The target is a DUF1579 domain-containing protein from Bacteroidota.

Target sequence: MKKMYTLALLAVGMLSFNANAQTEEEKAWMAYMTPGQQHQLLAEETGNWDCEMKFWMVPGAPPETYKSVADIKMVMGGRYQESRYSGSMMGMPFEGLSTVAYDNAAKKFISTWVDNMGTGMMVMYGNLSKDGKTITFNGEMTDPMTGKPCKVREVYTIVDKNTRKLEMFDTKDGKEVKSMEIVMKRRA

Starting binder: GGPNGKHMRTVIKMIKVMVLKMKKDAGMDLNEVEKEKKRLYELLERMYKVYGRPKVYKVLKSMVDRV

This is the structural model for those sequences.
Amino acid sequence: MKKMYTLALLAVGMLSFNANAQTEEEKAWMAYMTPGQQHQLLAEETGNWDCEMKFWMVPGAPPETYKSVADIKMVMGGRYQESRYSGSMMGMPFEGLSTVAYDNAAKKFISTWVDNMGTGMMVMYGNLSKDGKTITFNGEMTDPMTGKPCKVREVYTIVDKNTRKLEMFDTKDGKEVKSMEIVMKRRA
Amino acid sequence: GGPNGKHMRTVIKMIKVMVLKMKKDAGMDLNEVEKEKKRLYELLERMYKVYGRPKVYKVLKSMVDRV
Repeated sequence: MKKMYTLALLAVGMLSFNANAQTEEEKAWMAYMTPGQQHQLLAEETGNWDCEMKFWMVPGAPPETYKSVADIKMVMGGRYQESRYSGSMMGMPFEGLSTVAYDNAAKKFISTWVDNMGTGMMVMYGNLSKDGKTITFNGEMTDPMTGKPCKVREVYTIVDKNTRKLEMFDTKDGKEVKSMEIVMKRRA
Repeated sequence: GGPNGKHMRTVIKMIKVMVLKMKKDAGMDLNEVEKEKKRLYELLERMYKVYGRPKVYKVLKSMVDRV
């Protein structure tokens, strides 16, 4: 009698635990699948943007400046931001493609970059600041001369509804140097 | 995301050399070609002092030599 009650109590406990785990798994999957506030933040950037791109060949010297247009849209039911850049650099066509995700399970933004001047893909991860105005991305790209990864850091700033700023930094001898800036202005 | 600054610095240098070569082949004044080659060597030297990367420097210098 006591032995059978003990086994029945353990079986009920295990079933309750398993039922709770399945319920938590269902909640986790629904949260993973469902676009939220961070995806709405990405969607606010939908449209066409005039971009002024600056590249510092030498720190402290005037940058090389180029123009492009970015066409930004949401895809996959509002889950991913796709940005297509087009322009010209010294008469040569420039094309770039960025994809930005927010992984609800990982709770991170994920940004990728590819362009017509390479064959690699830059992958970065970041989070929104407490004030909601910046995302700091950290990640890697492959150095073409070594075949090995090197670290990259980007600060993405929401300046206002119609202005975005993107700043990229290198590390040299323990010091950060600004290597790139894009100021994006929404086209009327 | 945006373009990688390290990647784009190399791309910009390569485009500068290629454009100069195309201008020379199209009949650019040879004195002007030599002026632009000197500016490119100076850029490569300044960037080498900042970033190192002797293999990048050597390759790009060789490309300028062949303009």

Every structure and binding outcome here is predicted from models of the binder–target complex, and none is measured.

Problem. Binder Met8, in the first helix, rests against target Phe55, Met89 and Phe94, while its neighbor Arg9 touches target Met57 and forms a salt bridge with Asp170. What does M8I/R9A do?

Solution. The calculation strongly disfavors it, and the binder can no longer be placed reliably. Isoleucine may fit the hydrophobic patch less well than flexible methionine, and alanine cannot form the salt bridge, but the two effects cannot be separated.

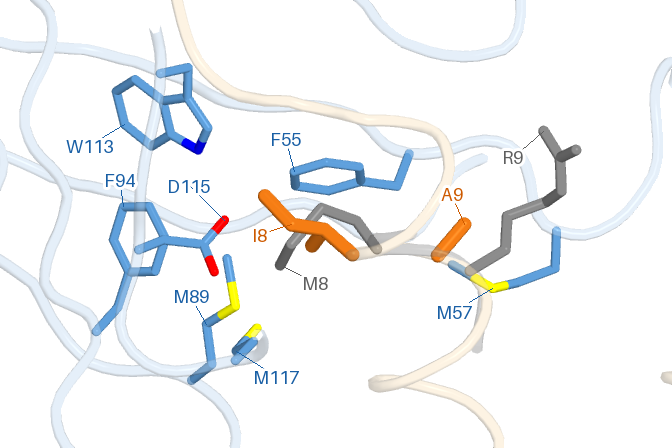
M8I/R9A near target Phe55, Met57, Met89 and Phe94, with old side chains gray, new ones orange and target residues blue. Here and below, any dashes link polar atoms that lie close in one sampled model; the description keeps to bonds found in a majority of the models.

Problem. Asn4, in the binder's opening loop, lies against target Met122 and Met141. How does N4F fare?

Solution. It is heavily disfavored, with no dependable bound structure. Phenylalanine suits methionine neighbors chemically, so its ring may simply be too large here.

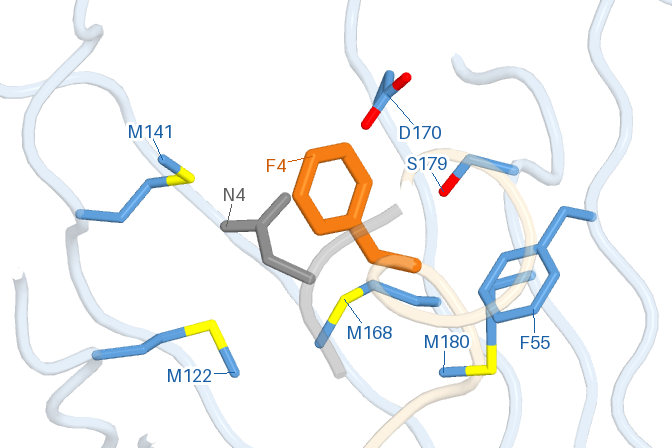
N4F, overlaid on the earlier pose, near target Met122, Met141 and Met168.

Problem. Binder Pro3 nestles against target Phe55, Trp113 and Ile182, whereas Leu43, in the second helix, only grazes target Met57 and Val58. What follows from P3S/L43I?

Solution. The pair is strongly disfavored by the calculation, and its placement is uncertain. Serine would give up proline's rigidity and nonpolar surface, although L43I may contribute too.

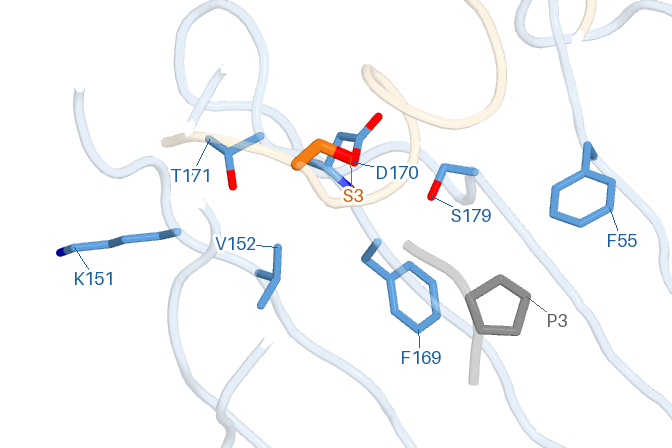
P3S, overlaid on the earlier pose, with target Phe55, Val152 and Asp170.

Problem. The backbone of binder Gly2 hydrogen-bonds to target Glu154, and Met8 occupies the patch at target Phe55, Met89 and Phe94. What happens with G2V/M8D?

Solution. The calculation disfavors this by a wide margin and finds no trustworthy pose. Valine could restrict the loop's backbone, and aspartate would bring a charge among hydrophobic side chains. Either might be enough.

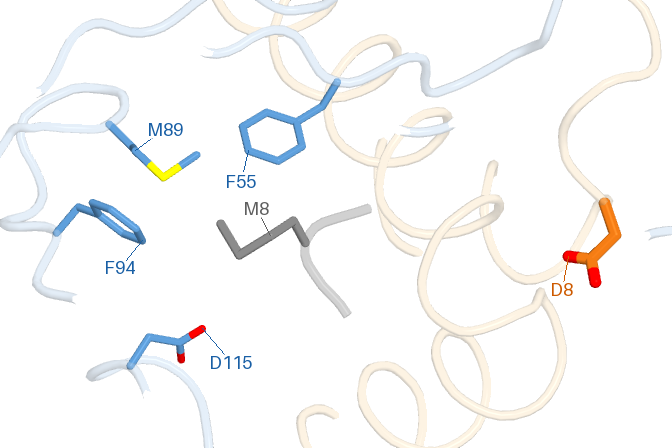
M8D, overlaid on the earlier pose, near target Phe55, Met89 and Phe94.

Problem. Binder Lys16 makes a salt bridge with target Glu64 and leans on Met90, while binder Arg46 just brushes target Val58. Where does K16R/R46Y lead?

Solution. It is sharply disfavored, leaving the binding mode unresolved. Arginine keeps the positive charge and position 46 has little contact to lose, so the contacts offer no clear explanation.

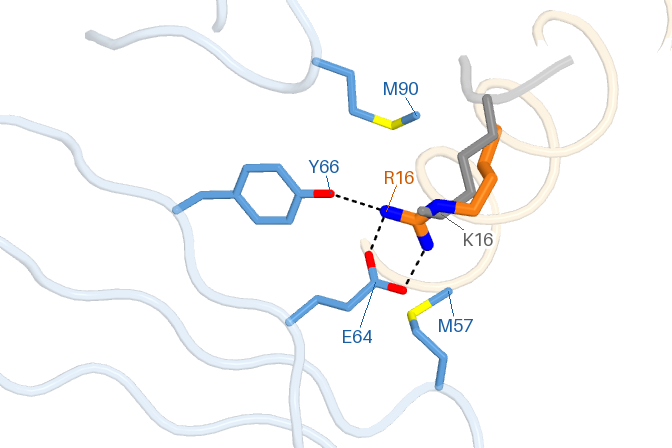
K16R with target Glu64, Tyr66 and Met90.

Problem. Binder Arg9 reaches target Met57 and Asp170, and binder Val50 sits against target Pro59. How does the calculation judge R9I/V50Y?

Solution. It strongly disfavors the pair and cannot settle on a complex. Isoleucine removes the charge that pairs with Asp170, and tyrosine may crowd Pro59; neither mutation is tested alone.

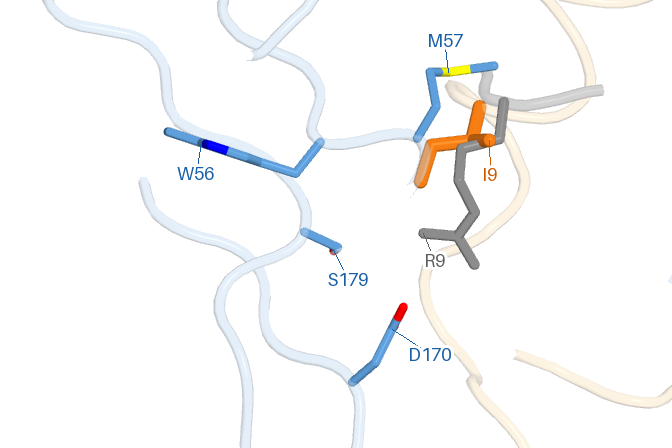
R9I near target Trp56, Met57 and Asp170.

Problem. Binder Gly5 makes only glancing contact with target Met168, Ser179 and Met180, and binder Met47 lies against target Met57. What comes of G5W/M47I?

Solution. This trial is disfavored. Trp5 does settle against target Met168, Asp170, Ser179 and Met180, and Ile47 keeps the Met57 contact, but binder Ile12 loses touch with target Met89. The bulky ring may nudge the first helix out of place, though M47I could also be responsible.

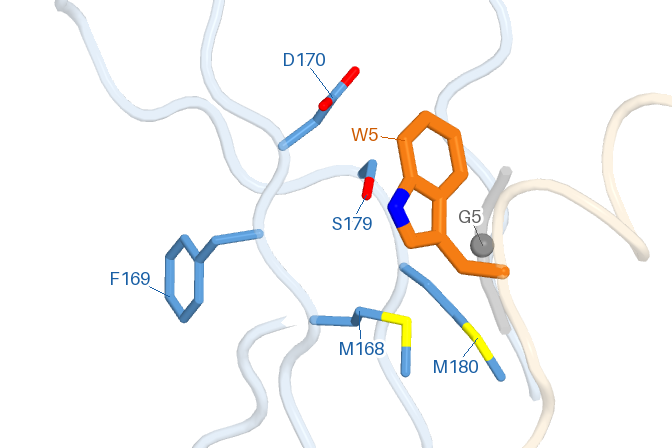
G5W with target Met168, Asp170, Ser179 and Met180.

Problem. Binder Val11 touches target Met117, close along the helix to Arg9 and its contacts with target Met57 and Asp170. What is the effect of R9L/V11I?

Solution. The calculation disfavors it and gives no reliable pose. Alanine, isoleucine and leucine at position 9 all appear in disfavored variants, which suggests that the salt bridge matters, although each comes with a second mutation.

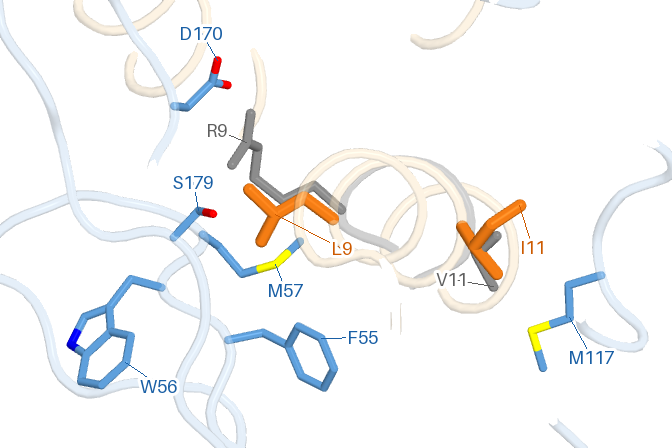
R9L/V11I near target Met57, Met117 and Asp170.

Problem. Binder Met8 contacts target Phe55, Met89 and Phe94. What does M8R do on its own?

Solution. It is strongly disfavored, and the binder's position becomes uncertain. Arginine is long and flexible like methionine, so its charged, bulkier tip is the likely trouble. Together with the isoleucine and aspartate trials, this suggests a need for both nonpolar character and the right shape.

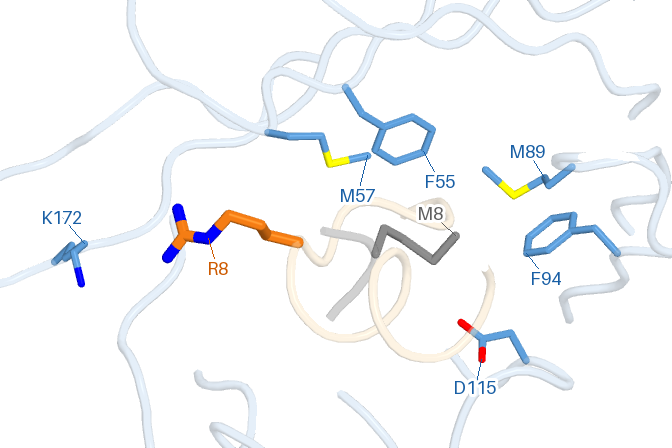
M8R among target Phe55, Met89, Phe94 and Asp115.

Problem. Binder Pro3 meets target Phe55, Trp113 and Ile182, and Val56, in the binder's third helix, meets target Met145. How does P3E/V56L compare with the starting design?

Solution. It is disfavored by the calculation, with no convincing placement. Glutamate, like serine, puts a polar group where proline faces aromatic rings. That is a plausible cause, but V56L is not ruled out.

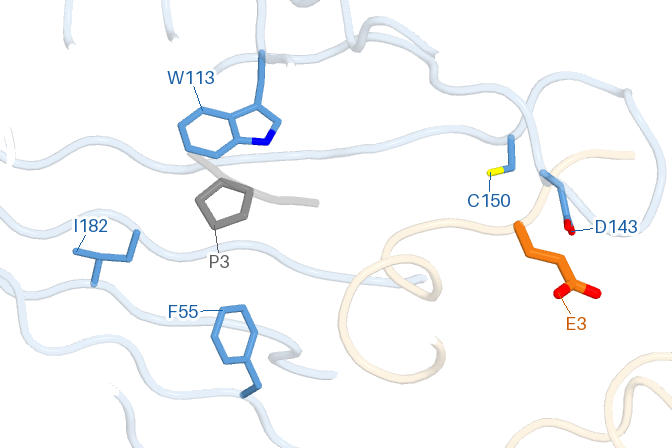
P3E, overlaid on the earlier pose, near target Phe55, Trp113 and Ile182.

Problem. Binder Tyr51 rests on target Pro59, hydrogen-bonds to the backbone of target Met57, and uses its own backbone to bond with target Lys172. What about Y51R?

Solution. The calculation disfavors the mutation, and the bound arrangement is left in doubt. Arginine can donate hydrogen bonds, but probably cannot reproduce the way tyrosine's ring covers Pro59 while positioning its hydroxyl.

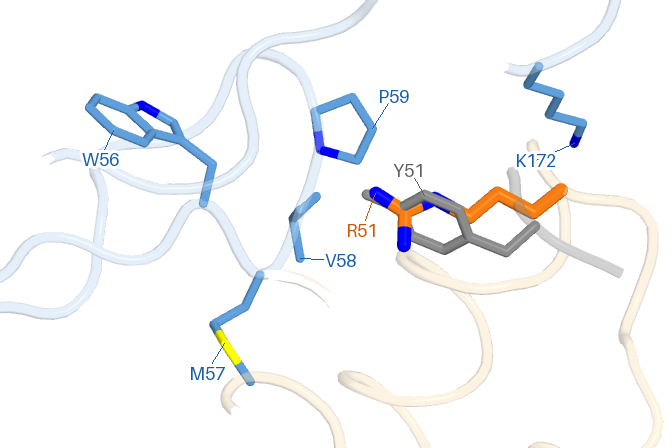
Y51R with target Met57, Pro59 and Lys172.

Problem. Binder Lys6 lies alongside target Asp170, and binder Leu43 skims target Met57 and Val58. How does K6R/L43I turn out?

Solution. These conservative mutations are disfavored and yield no dependable complex. The contacts do not say why. L43I now appears in two disfavored pairs, but is never isolated.

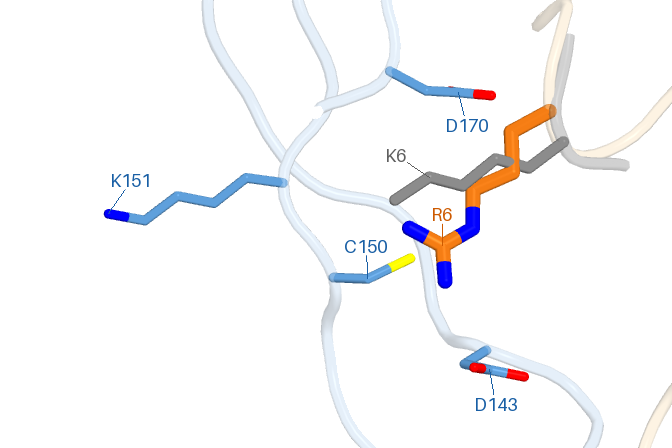
K6R near target Asp143, Cys150 and Asp170.

Problem. Arg53, in the loop after the binder's second helix, forms a salt bridge with target Asp143. What does reversing its charge with R53D do?

Solution. The calculation favors it, and it becomes the working design. Asp53 has no persistent target contact, but the interface shifts elsewhere. Binder Pro3 trades target Ile182 for Phe94, binder Lys6 reaches target Cys150, and binder Met8 leaves Phe94. Binder His7 exchanges its hydrogen bond to target Asp115 for one to the Thr142 backbone. Releasing the salt bridge may let the binder seat itself better, though the contacts do not establish this.

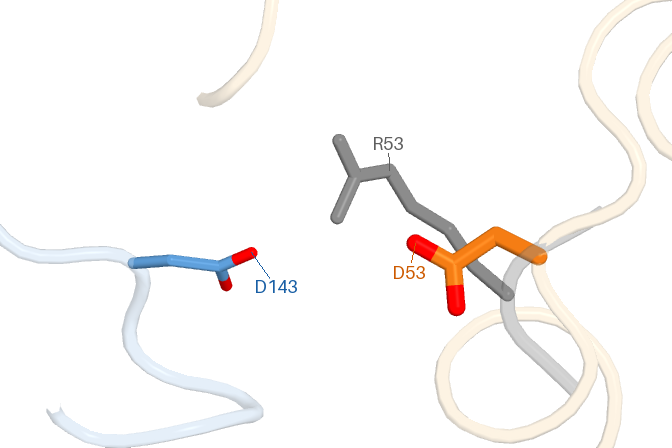
R53D with target Asp143.

Problem. In the working design, Val19 of the first helix only brushes target Met90. What does V19Q bring?

Solution. The calculation shows no real preference, so Val19 stays. Gln19 hydrogen-bonds to the Met90 backbone, binder Gly2 bonds to target Trp113, and binder Ile12 trades target Tyr66 for Met90. Meanwhile binder Lys16 loses Met90, and His7 loses its bond to target Thr142. The gains and losses appear to cancel.

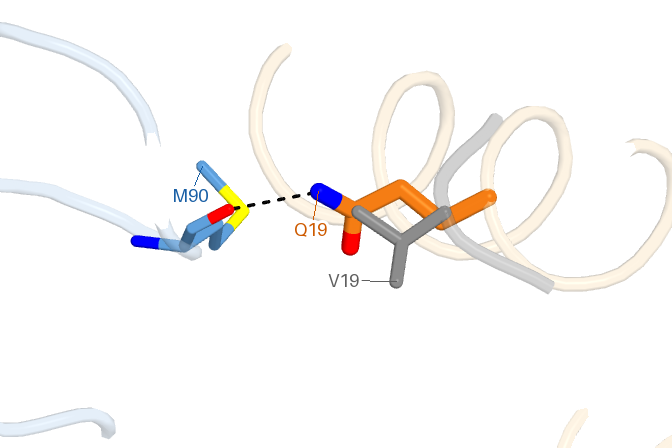
V19Q with target Met90.

Problem. Binder Ile15 lies against target Met90, Met92 and Met117, and binder Val50 against target Val58 and Pro59. What results from I15M/V50A?

Solution. The pair is favored by the calculation and joins R53D in the working design. Met15 keeps isoleucine's partners and adds target Met89, while Ala50 retains only Pro59. Binder Tyr51 gains contact with Pro59 but loses its hydrogen bond to the target Met57 backbone. Flexible methionine may mold itself to the methionine cluster, and alanine may make room for Tyr51, but the credit cannot be divided.

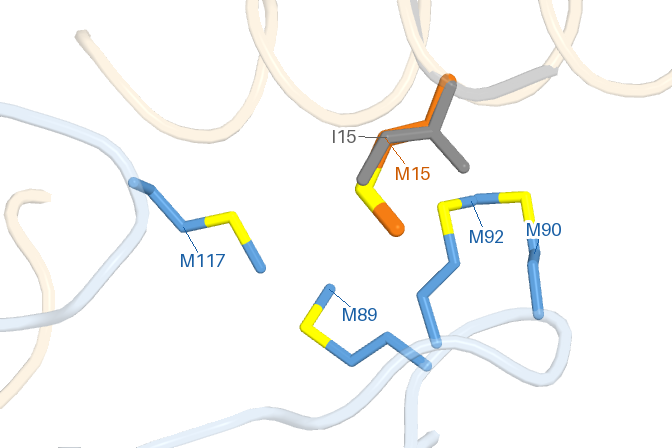
I15M among target Met89, Met90, Met92 and Met117.

Problem. Binder Lys13 now scarcely reaches target Met57, and Arg39, in the second helix, has no lasting target contact. How does K13Y/R39K fare?

Solution. The calculation favors it, and both mutations are carried forward. Tyr13 lies against Met57, while Lys39 stays clear of the target. Binder Lys6 gains a salt bridge with target Asp143, and binder Met18 reaches target Met92. Binder His7 bonds to the target Met117 backbone, leaving Thr142 and Pro144, and binder Val59 loses target Met145. An aromatic ring against methionine is a plausible benefit, though R39K may also play a part.

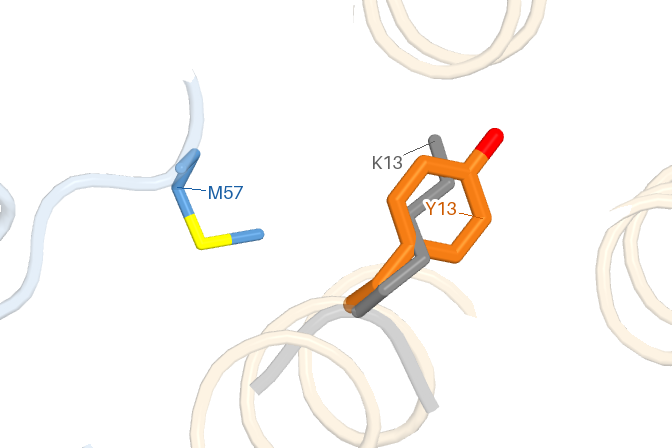
K13Y with target Met57.

The best design overall combines K13Y/I15M/R39K/V50A/R53D. The calculation strongly favors it over the start and models its interface with confidence.

Final binder: GGPNGKHMRTVIYMMKVMVLKMKKDAGMDLNEVEKEKKKLYELLERMYKAYGDPKVYKVLKSMVDRV

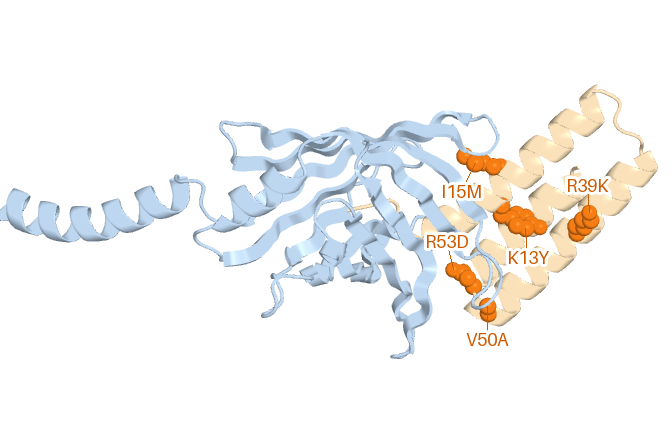
The final complex, with the target pale blue, the binder pale orange and side chains that differ from the start as orange spheres.

The predictions favor a binder whose first helix presents nonpolar side chains to the target's methionine-rich surface. Binder Met8 and Ile12 cover target Phe55 and Met89, Met15 spans target Met89, Met90, Met92 and Met117, and Tyr13 covers target Met57. Val11, Met18 and Val19 extend this binder face. Beside it, the favored designs keep positive charges, with binder Lys6, Arg9 and Lys16 finally paired to target Asp143, Asp170 and Glu64, respectively.

In the opening loop, the predictions favor compact residues: binder Gly1 bonds through its backbone to target Ser111 and Glu154, Pro3 meets target Phe55, Phe94 and Trp113, and Asn4 meets target Met141 and Met168. In the second helix, they favor a small residue at 50 and tyrosine at 51 against target Pro59, with binder Leu43 and Met47 beside target Met57. At binder position 53, aspartate is preferred to arginine despite the lost salt bridge.

Single mutations argue against phenylalanine at binder position 4 and arginine at 8 or 51. Paired mutations argue, less firmly, against polar residues at 3, bulk at 2, 5 or 50, and removing the charge at 9.